# Reshaping a nanobody against quinol monooxygenase YgiN

Target, quinol monooxygenase YgiN from Microbacteriaceae: MAHAAIVEFRLDPARLDEAESVFDEMLETTRAFEGCERLDWFVDRDDPACWTLYEEWSSWEAEQAYRDYRSSEGAVPALGALLAGPPRLVRLESVRR

Starting nanobody, numbered sequentially along the chain: EVQLVESGGGVVQPGRSLRLSCAASGFTISDYSMHWVRQAPGKGLEWIGNILISGSTNYNPSLKSLVTISRDDSTNTLYLQMNSLRAEDTAIYYCARWDGYPSGPDGYENASWGKGTLVTVSS

Backbone model:
Amino acid sequence: MAHAAIVEFRLDPARLDEAESVFDEMLETTRAFEGCERLDWFVDRDDPACWTLYEEWSSWEAEQAYRDYRSSEGAVPALGALLAGPPRLVRLESVRR
Amino acid sequence: EVQLVESGGGVVQPGRSLRLSCAASGFTISDYSMHWVRQAPGKGLEWIGNILISGSTNYNPSLKSLVTISRDDSTNTLYLQMNSLRAEDTAIYYCARWDGYPSGPDGYENASWGKGTLVTVSS
């Protein structure tokens, strides 16, 4: 639970079908990545072009290895072409337990 | 090698207009969504807006009436037009290409950035 993250994307509203295909392929790799324990994909109910991923990782080291992968051989240039605004990565720690 | 070079900054009086340029090399700007971002002294990054591959633009709602983004595909150049400049518009202005999935704590580590151009608005 202490190794959770949210990733927020603003996408080109004219290319959401293309974005869906890119995410389907990209997230298959994410779900299979060592240490990925959960990956949920949400769409903002009020804005179909705003997508959110909720991730849970076995450790911060595993999460960091995934980010390093996406900065190198795991880059997804097709995603960059679909962004209509800055993406946001938030790493979460539990406030209460 | 991907390079972005901003220009057109300088000292301007309040109420004036200014157009910034971003010359791109190593890639074709019409193949990407291109963004303008600024950083005022002592503050974090503030997204200004973008231009999509289609040519459609999106703006930060707080800046929407003051800015216009355009590009010239034949010169591979991105522009930011700023009108009615105020002292609070003093900042370093950057153009950026987001390269996909964010990889760092502030979300900007996977972007290609220019060096920035300083705009100072003072009387």

All structures and outcomes here are computed predictions, untested by experiment.

## 1. I53M and G100F

Problem: The binder's I53, in CDR2, only grazes target R15 and A81, while G100, in CDR3, brushes target V76, L79, G80 and L83. Would you expect I53M with G100F to loosen the binder's hold?

Solution: Yes, the predicted hold loosens, so the starting design remains the parent, the best design so far. The candidate has no reliable pose, and neither substitution can be blamed alone.

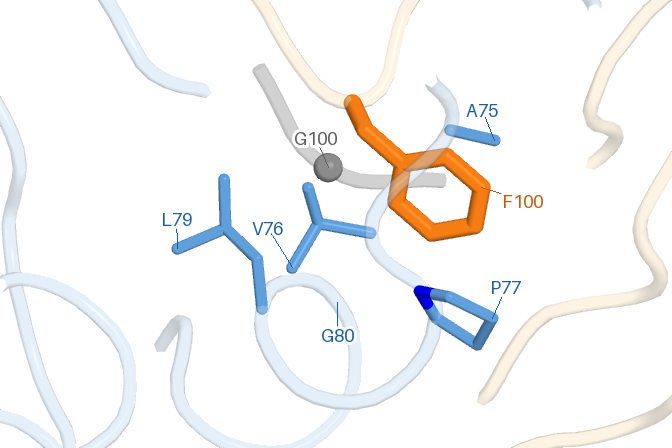
G100F beside target V76, L79 and G80, with the old side chain gray, the new one orange and target residues blue. These views use one predicted model apiece and draw its polar contacts as dashes; the text counts only contacts that most of the models share.

## 2. S103G

Problem: In CDR3, S103 rests against target R67 and hydrogen-bonds to target S71. Does S103G strengthen or weaken the modelled complex?

Solution: It weakens it, and the binder's placement becomes uncertain. Glycine has no hydroxyl and frees the backbone, so the cost may be a lost polar contact, a floppier loop or both.

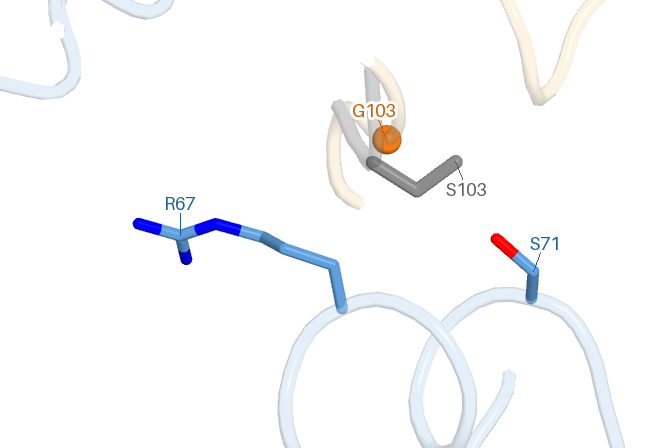
S103G with target R67 and S71.

## 3. S33E

Problem: S33, in CDR1, hydrogen-bonds to the target backbone at A81 and L83. If the parent acquires S33E, which way should binding move?

Solution: Far downward, the prediction says, with no dependable pose. Glutamate is longer than serine and its charged side chain cannot donate a hydrogen bond, which probably suits this close approach to the backbone poorly.

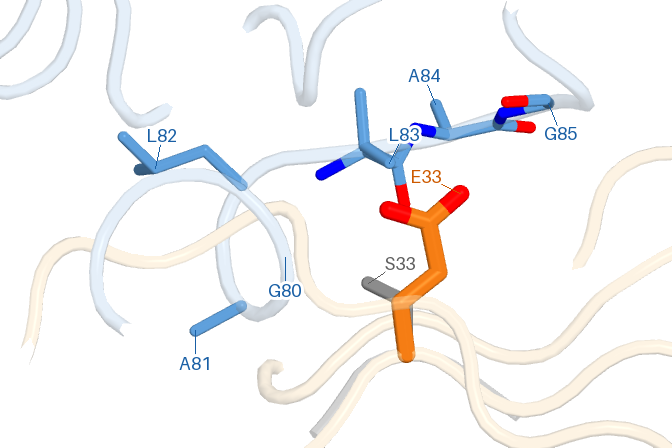
S33E laid onto the parent's pose, near target A81, L83 and A84.

## 4. D31S, N50F and G100L

Problem: D31 in CDR1 skims target A81, and G100 has only its light contacts. N50 in CDR2 lies against target A84 and hydrogen-bonds to its backbone. Judge the candidate with D31S, N50F and G100L: does predicted binding drop?

Solution: Yes, it drops, and no clear binding mode emerges. Phenylalanine cannot reproduce asparagine's side-chain hydrogen bonding, which is one possible cause among three simultaneous changes.

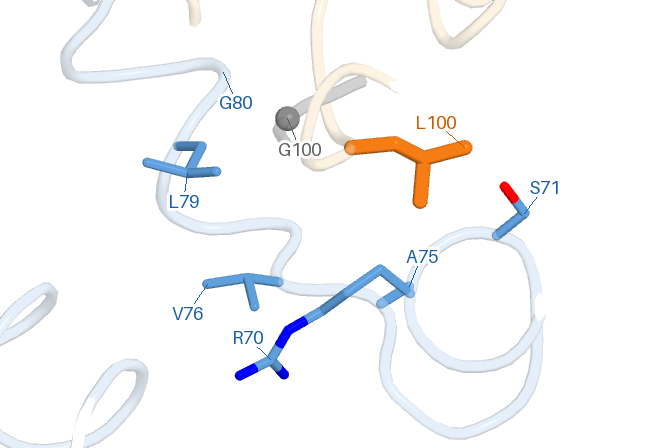
G100L among target R70, V76, L79 and G80.

## 5. I53F and Y108R

Problem: The binder's I53 sits at the edge of target R15 and A81, and Y108 in CDR3 has no lasting target contact. Would you expect I53F with Y108R to loosen the hold?

Solution: Yes, the computed hold loosens greatly. No trustworthy pose results, and the parent's sparse contacts at these positions do not explain so large a loss.

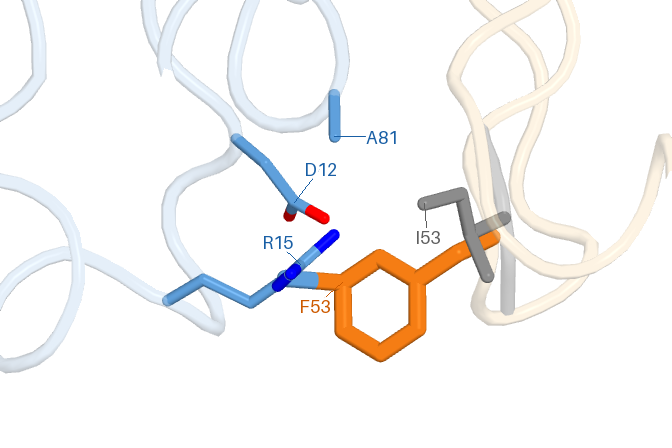
I53F near target D12, R15 and A81.

## 6. Y101L and P102M

Problem: CDR3's Y101 occupies a pocket lined by target V7, F9, M26, L53, Y66, R70 and L79, and hydrogen-bonds to target E55. Its neighbor P102 meets target V7, F9 and P87. Does Y101L with P102M strengthen or weaken the complex?

Solution: It weakens the predicted complex severely, leaving the pose unresolved. Both replacements are hydrophobic, so the trouble may lie in their shape or in losing proline's rigidity.

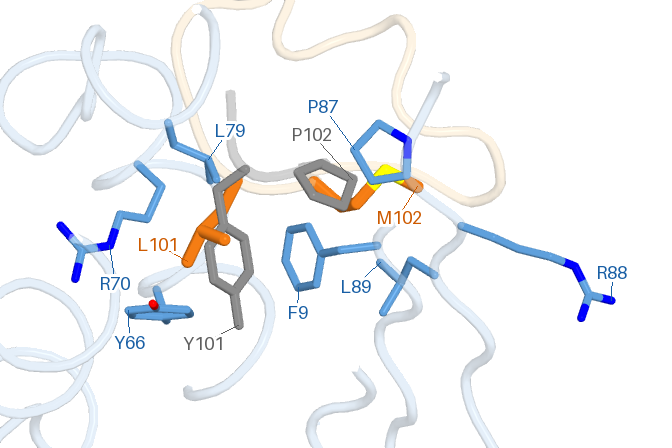
Y101L and P102M with target F9, Y66, R70 and P87.

## 7. Y101A

Problem: Suppose the parent acquires only Y101A, replacing the ring that contacts target F9, M26 and Y66. Which direction would binding move?

Solution: Downward, most likely, and the model cannot place the binder with confidence. Alanine's methyl group presumably leaves much of this largely hydrophobic pocket empty.

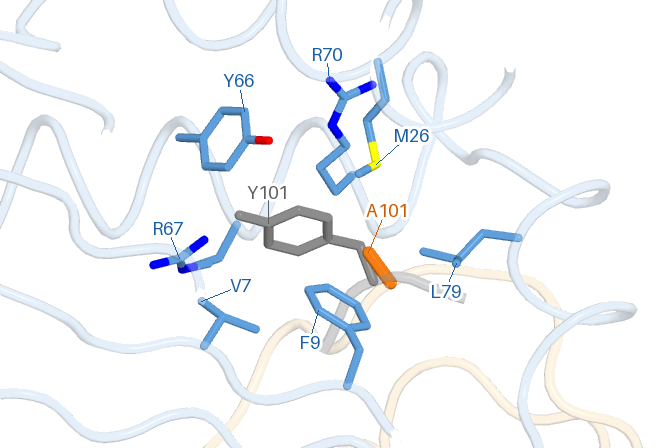
Y101A surrounded by target F9, M26, Y66 and R70.

## 8. D99W

Problem: D99, in CDR3, makes only glancing contact with target V76 and G80. Judge the D99W candidate: does computed binding fall?

Solution: Yes, it falls. With no reliable pose, the contacts offer no explanation, though a bulky indole replacing a small acid could disturb the loop's shape.

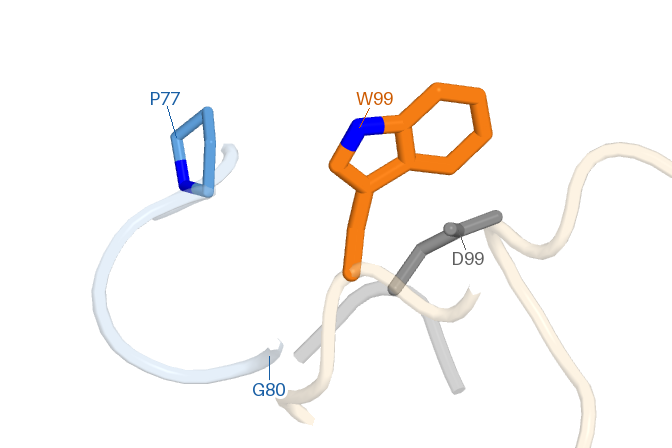
D99W beside target P77 and G80.

## 9. P102K

Problem: The binder's P102 nestles against target V7, F9 and P87. Would you expect P102K to loosen the hold?

Solution: Yes, it loosens sharply in the prediction, and the binder finds no convincing position. Lysine brings a charge to a nonpolar patch and removes proline's backbone restraint, and either could be costly.

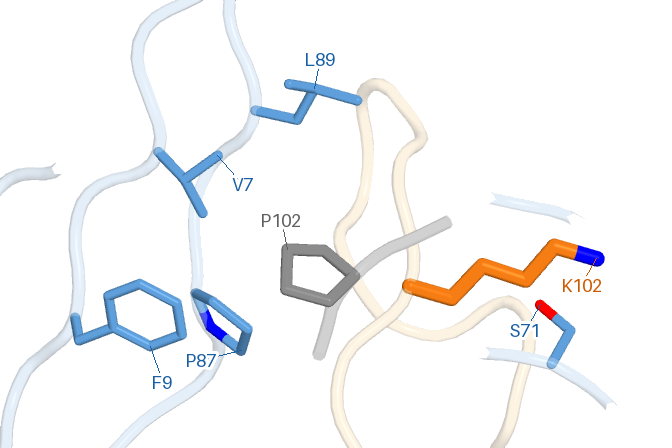
P102K with target V7, F9, P87 and L89.

## 10. S33W

Problem: The binder's S33 reaches the backbone of target A81 and L83 through hydrogen bonds. Does S33W strengthen or weaken the complex?

Solution: It weakens the modelled complex and leaves its geometry in doubt. Glutamate and tryptophan differ chemically but are both larger than serine, suggesting that this spot suits a small hydrogen-bonding residue.

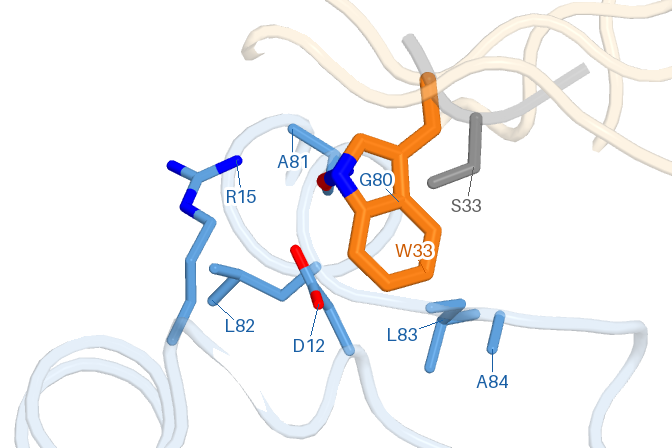
S33W near target R15, A81, L83 and A84.

## 11. Y101W

Problem: The binder's Y101 combines pocket packing with a hydrogen bond to target E55. If the parent takes on Y101W, where would binding go?

Solution: Downward, by prediction, again without a secure pose. Being aromatic is apparently not enough: tryptophan may be too bulky for a pocket that alanine underfills.

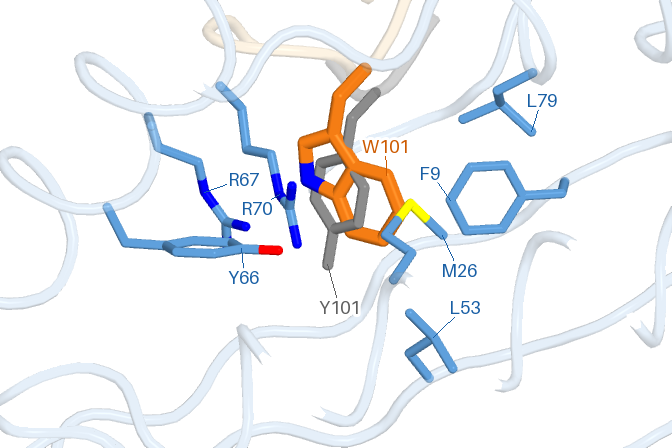
Y101W among target F9, M26, L53 and Y66.

## 12. H35L

Problem: H35, in CDR1, leans on target G85. Judge the H35L candidate: does binding drop?

Solution: No, predicted binding climbs, and this candidate becomes the parent. Leucine itself makes no steady target contact. However, the binder's W98 gains packing against target G80 and G85, N50 shifts its hydrogen bond from the backbone of target A84 to that of L83, and S33 loses its bond to target A81. The benefit therefore seems indirect, perhaps a resettling against this target loop.

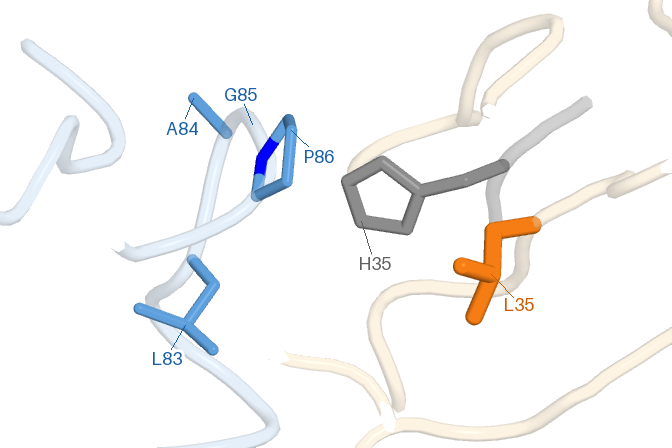
H35L beside target L83, A84, G85 and P86.

## 13. L35H, L52F and Y101F

Problem: The parent's L35 has no stable target partner, L52 in CDR2 touches target D12 and A84, and Y101 fills the pocket while bonding to target E55. Would you expect L35H, L52F and Y101F together to loosen the hold?

Solution: No, the predicted hold tightens, and all three carry forward. The restored H35 meets target L83 and G85, and F52 keeps leucine's partners. F101 stays in the pocket without the E55 bond or L79 contact, so that bond appears dispensable. Binder W47 gains target A84 and P102 gains target L89, while W98 gives up target G80 and G85. Since position 35 is back where it began, the advance over the starting design lies with one or both phenylalanines.

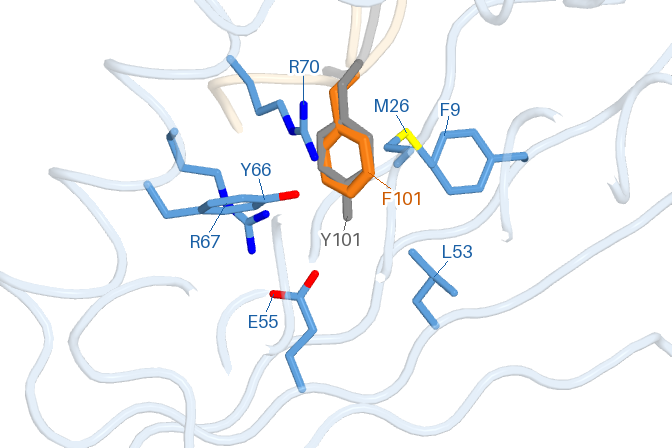
Y101F with target F9, M26, E55 and Y66.

## 14. Y32M

Problem: Y32, in CDR1, scarcely reaches target P77 and A81. Does Y32M strengthen or weaken the complex?

Solution: It strengthens the computed complex and joins the parent. M32 settles against target G80, and the binder's H35 adds contact with target A84. A flexible methionine may fit the surface over a glycine more closely than a rigid ring does.

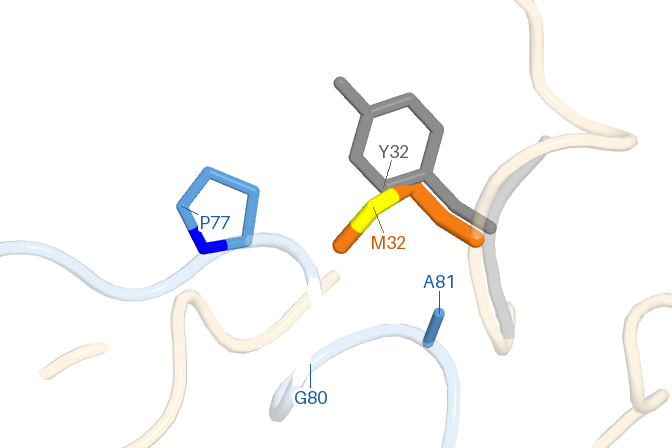
Y32M near target P77, G80 and A81.

## 15. W98F and F101M

Problem: In CDR3, W98 covers target L83, P86 and P87, while F101 contacts target V7, F9, M26, L53, Y66 and R70. If the parent acquires W98F and F101M, which way would binding move?

Solution: Upward, the model predicts, and both are kept. F98 lies on target G85 and P86, and M101 retains target F9, M26, Y66 and R70. New backbone-to-backbone hydrogen bonds join binder P105 to target L89 and binder G107 to target P87. The slimmer side chains may let CDR3 align with this stretch of the target, though neither can take the credit alone.

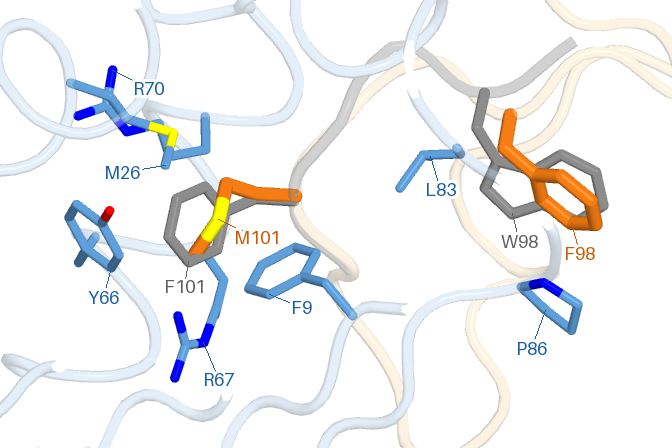
F101M and W98F with target F9, M26, Y66, L83 and P86.

## 16. M32Y and P102G

Problem: The parent's M32 rests on target G80, and P102 now sits against target V7, P87 and L89. Judge M32Y with P102G: does binding drop?

Solution: Yes, predicted binding drops steeply, and the parent stays. Y32 only brushes target A81, G102 hardly reaches target R67, P87 and L89, and binder P105 loses its backbone bond to L89. Undoing Y32M probably contributes, while glycine likely costs CDR3 both packing and stiffness.

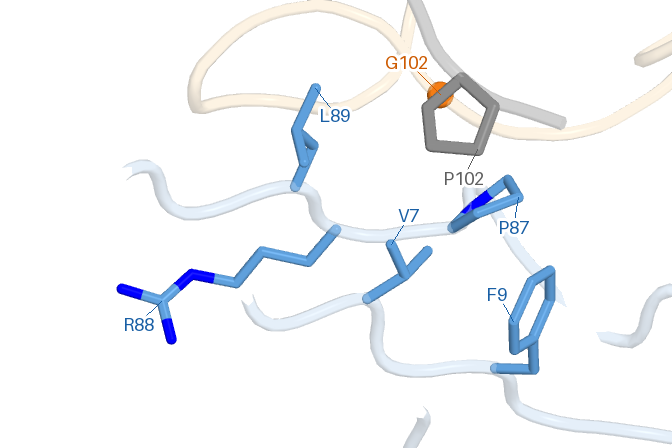
P102G beside target V7, P87 and L89.

## 17. G100N

Problem: The binder's G100 lightly touches target V76, L79, G80, L83 and P87. Would you expect G100N to loosen the hold?

Solution: No, the modelled hold is about the same, and the parent keeps glycine. N100 hydrogen-bonds to the backbone of target R70 and V76 and contacts A75. Binder S33 gains a backbone bond with target G80, and F52 reaches target P13. Yet S33 stops packing against target A81, and binder N58 loses its bond to target A84, so gains and losses plausibly cancel.

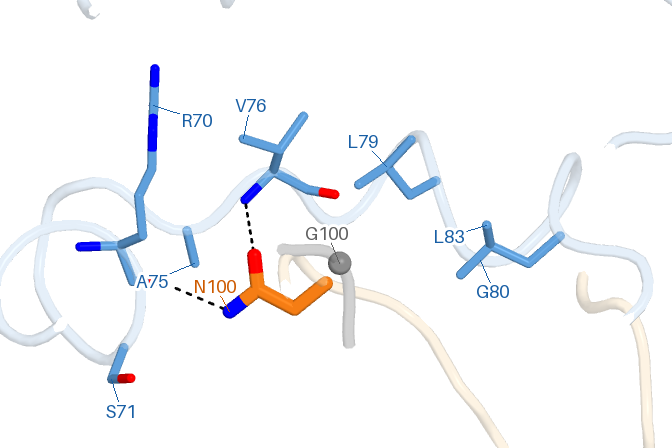
G100N among target R70, A75 and V76.

## 18. N50E

Problem: N50, in CDR2, sits against target A84. Does N50E strengthen or weaken the complex?

Solution: It weakens the predicted complex greatly and is not kept. E50 still touches A84, but binder S33 and N58 lose their hydrogen bonds to the backbone of target L83 and A84, respectively, although S33 gains one to target A81. A negative charge beside this uncharged loop probably disrupts the surrounding bonds.

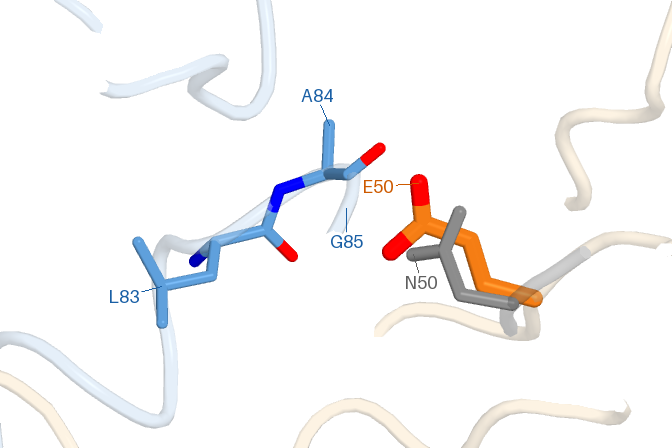
N50E with target L83, A84 and G85.

## What this target wants from a binder

The best design is candidate 15, which carries Y32M, L52F, W98F and Y101M relative to the start and is predicted to bind far better.

Its sequence: EVQLVESGGGVVQPGRSLRLSCAASGFTISDMSMHWVRQAPGKGLEWIGNIFISGSTNYNPSLKSLVTISRDDSTNTLYLQMNSLRAEDTAIYYCARFDGMPSGPDGYENASWGKGTLVTVSS

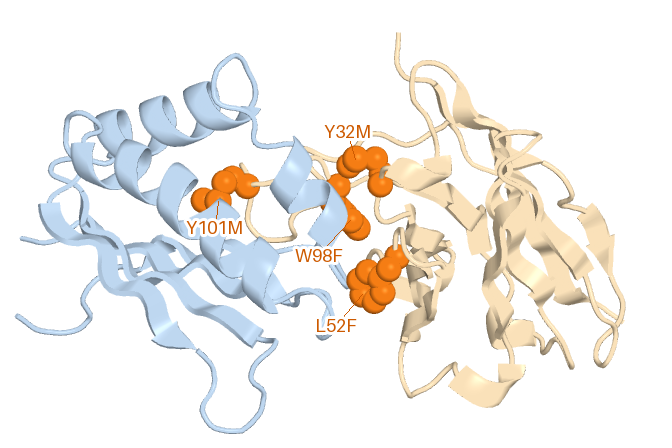
The final complex, with the target pale blue, the binder pale orange and side chains that differ from the start as orange spheres.

The predictions favor a medium-to-large hydrophobic side chain at binder position 101, in the pocket formed by target F9, M26, Y66 and R70. Phenylalanine and methionine each appear in improved combinations, whereas alanine and tryptophan fare worse than tyrosine. Proline is favored at 102, against target V7, P87 and L89: every candidate replacing it does far worse, though only lysine is tried alone. Further along CDR3, P105 and G107 pair with the target backbone, and the backbone of S103 bonds to target R91.

The other main surface runs from target G80 to P86. Here the predictions favor methionine at binder position 32 and small, neutral polar residues at 33, 50 and 58, with H35, framework W47, F52 and F98 packing around them. They disfavor bulk at 33, glutamate at 33 or 50, and tryptophan at 99. Extra hydrogen bonds, as asparagine at 100 shows, need not improve predicted binding when existing contacts are lost in exchange.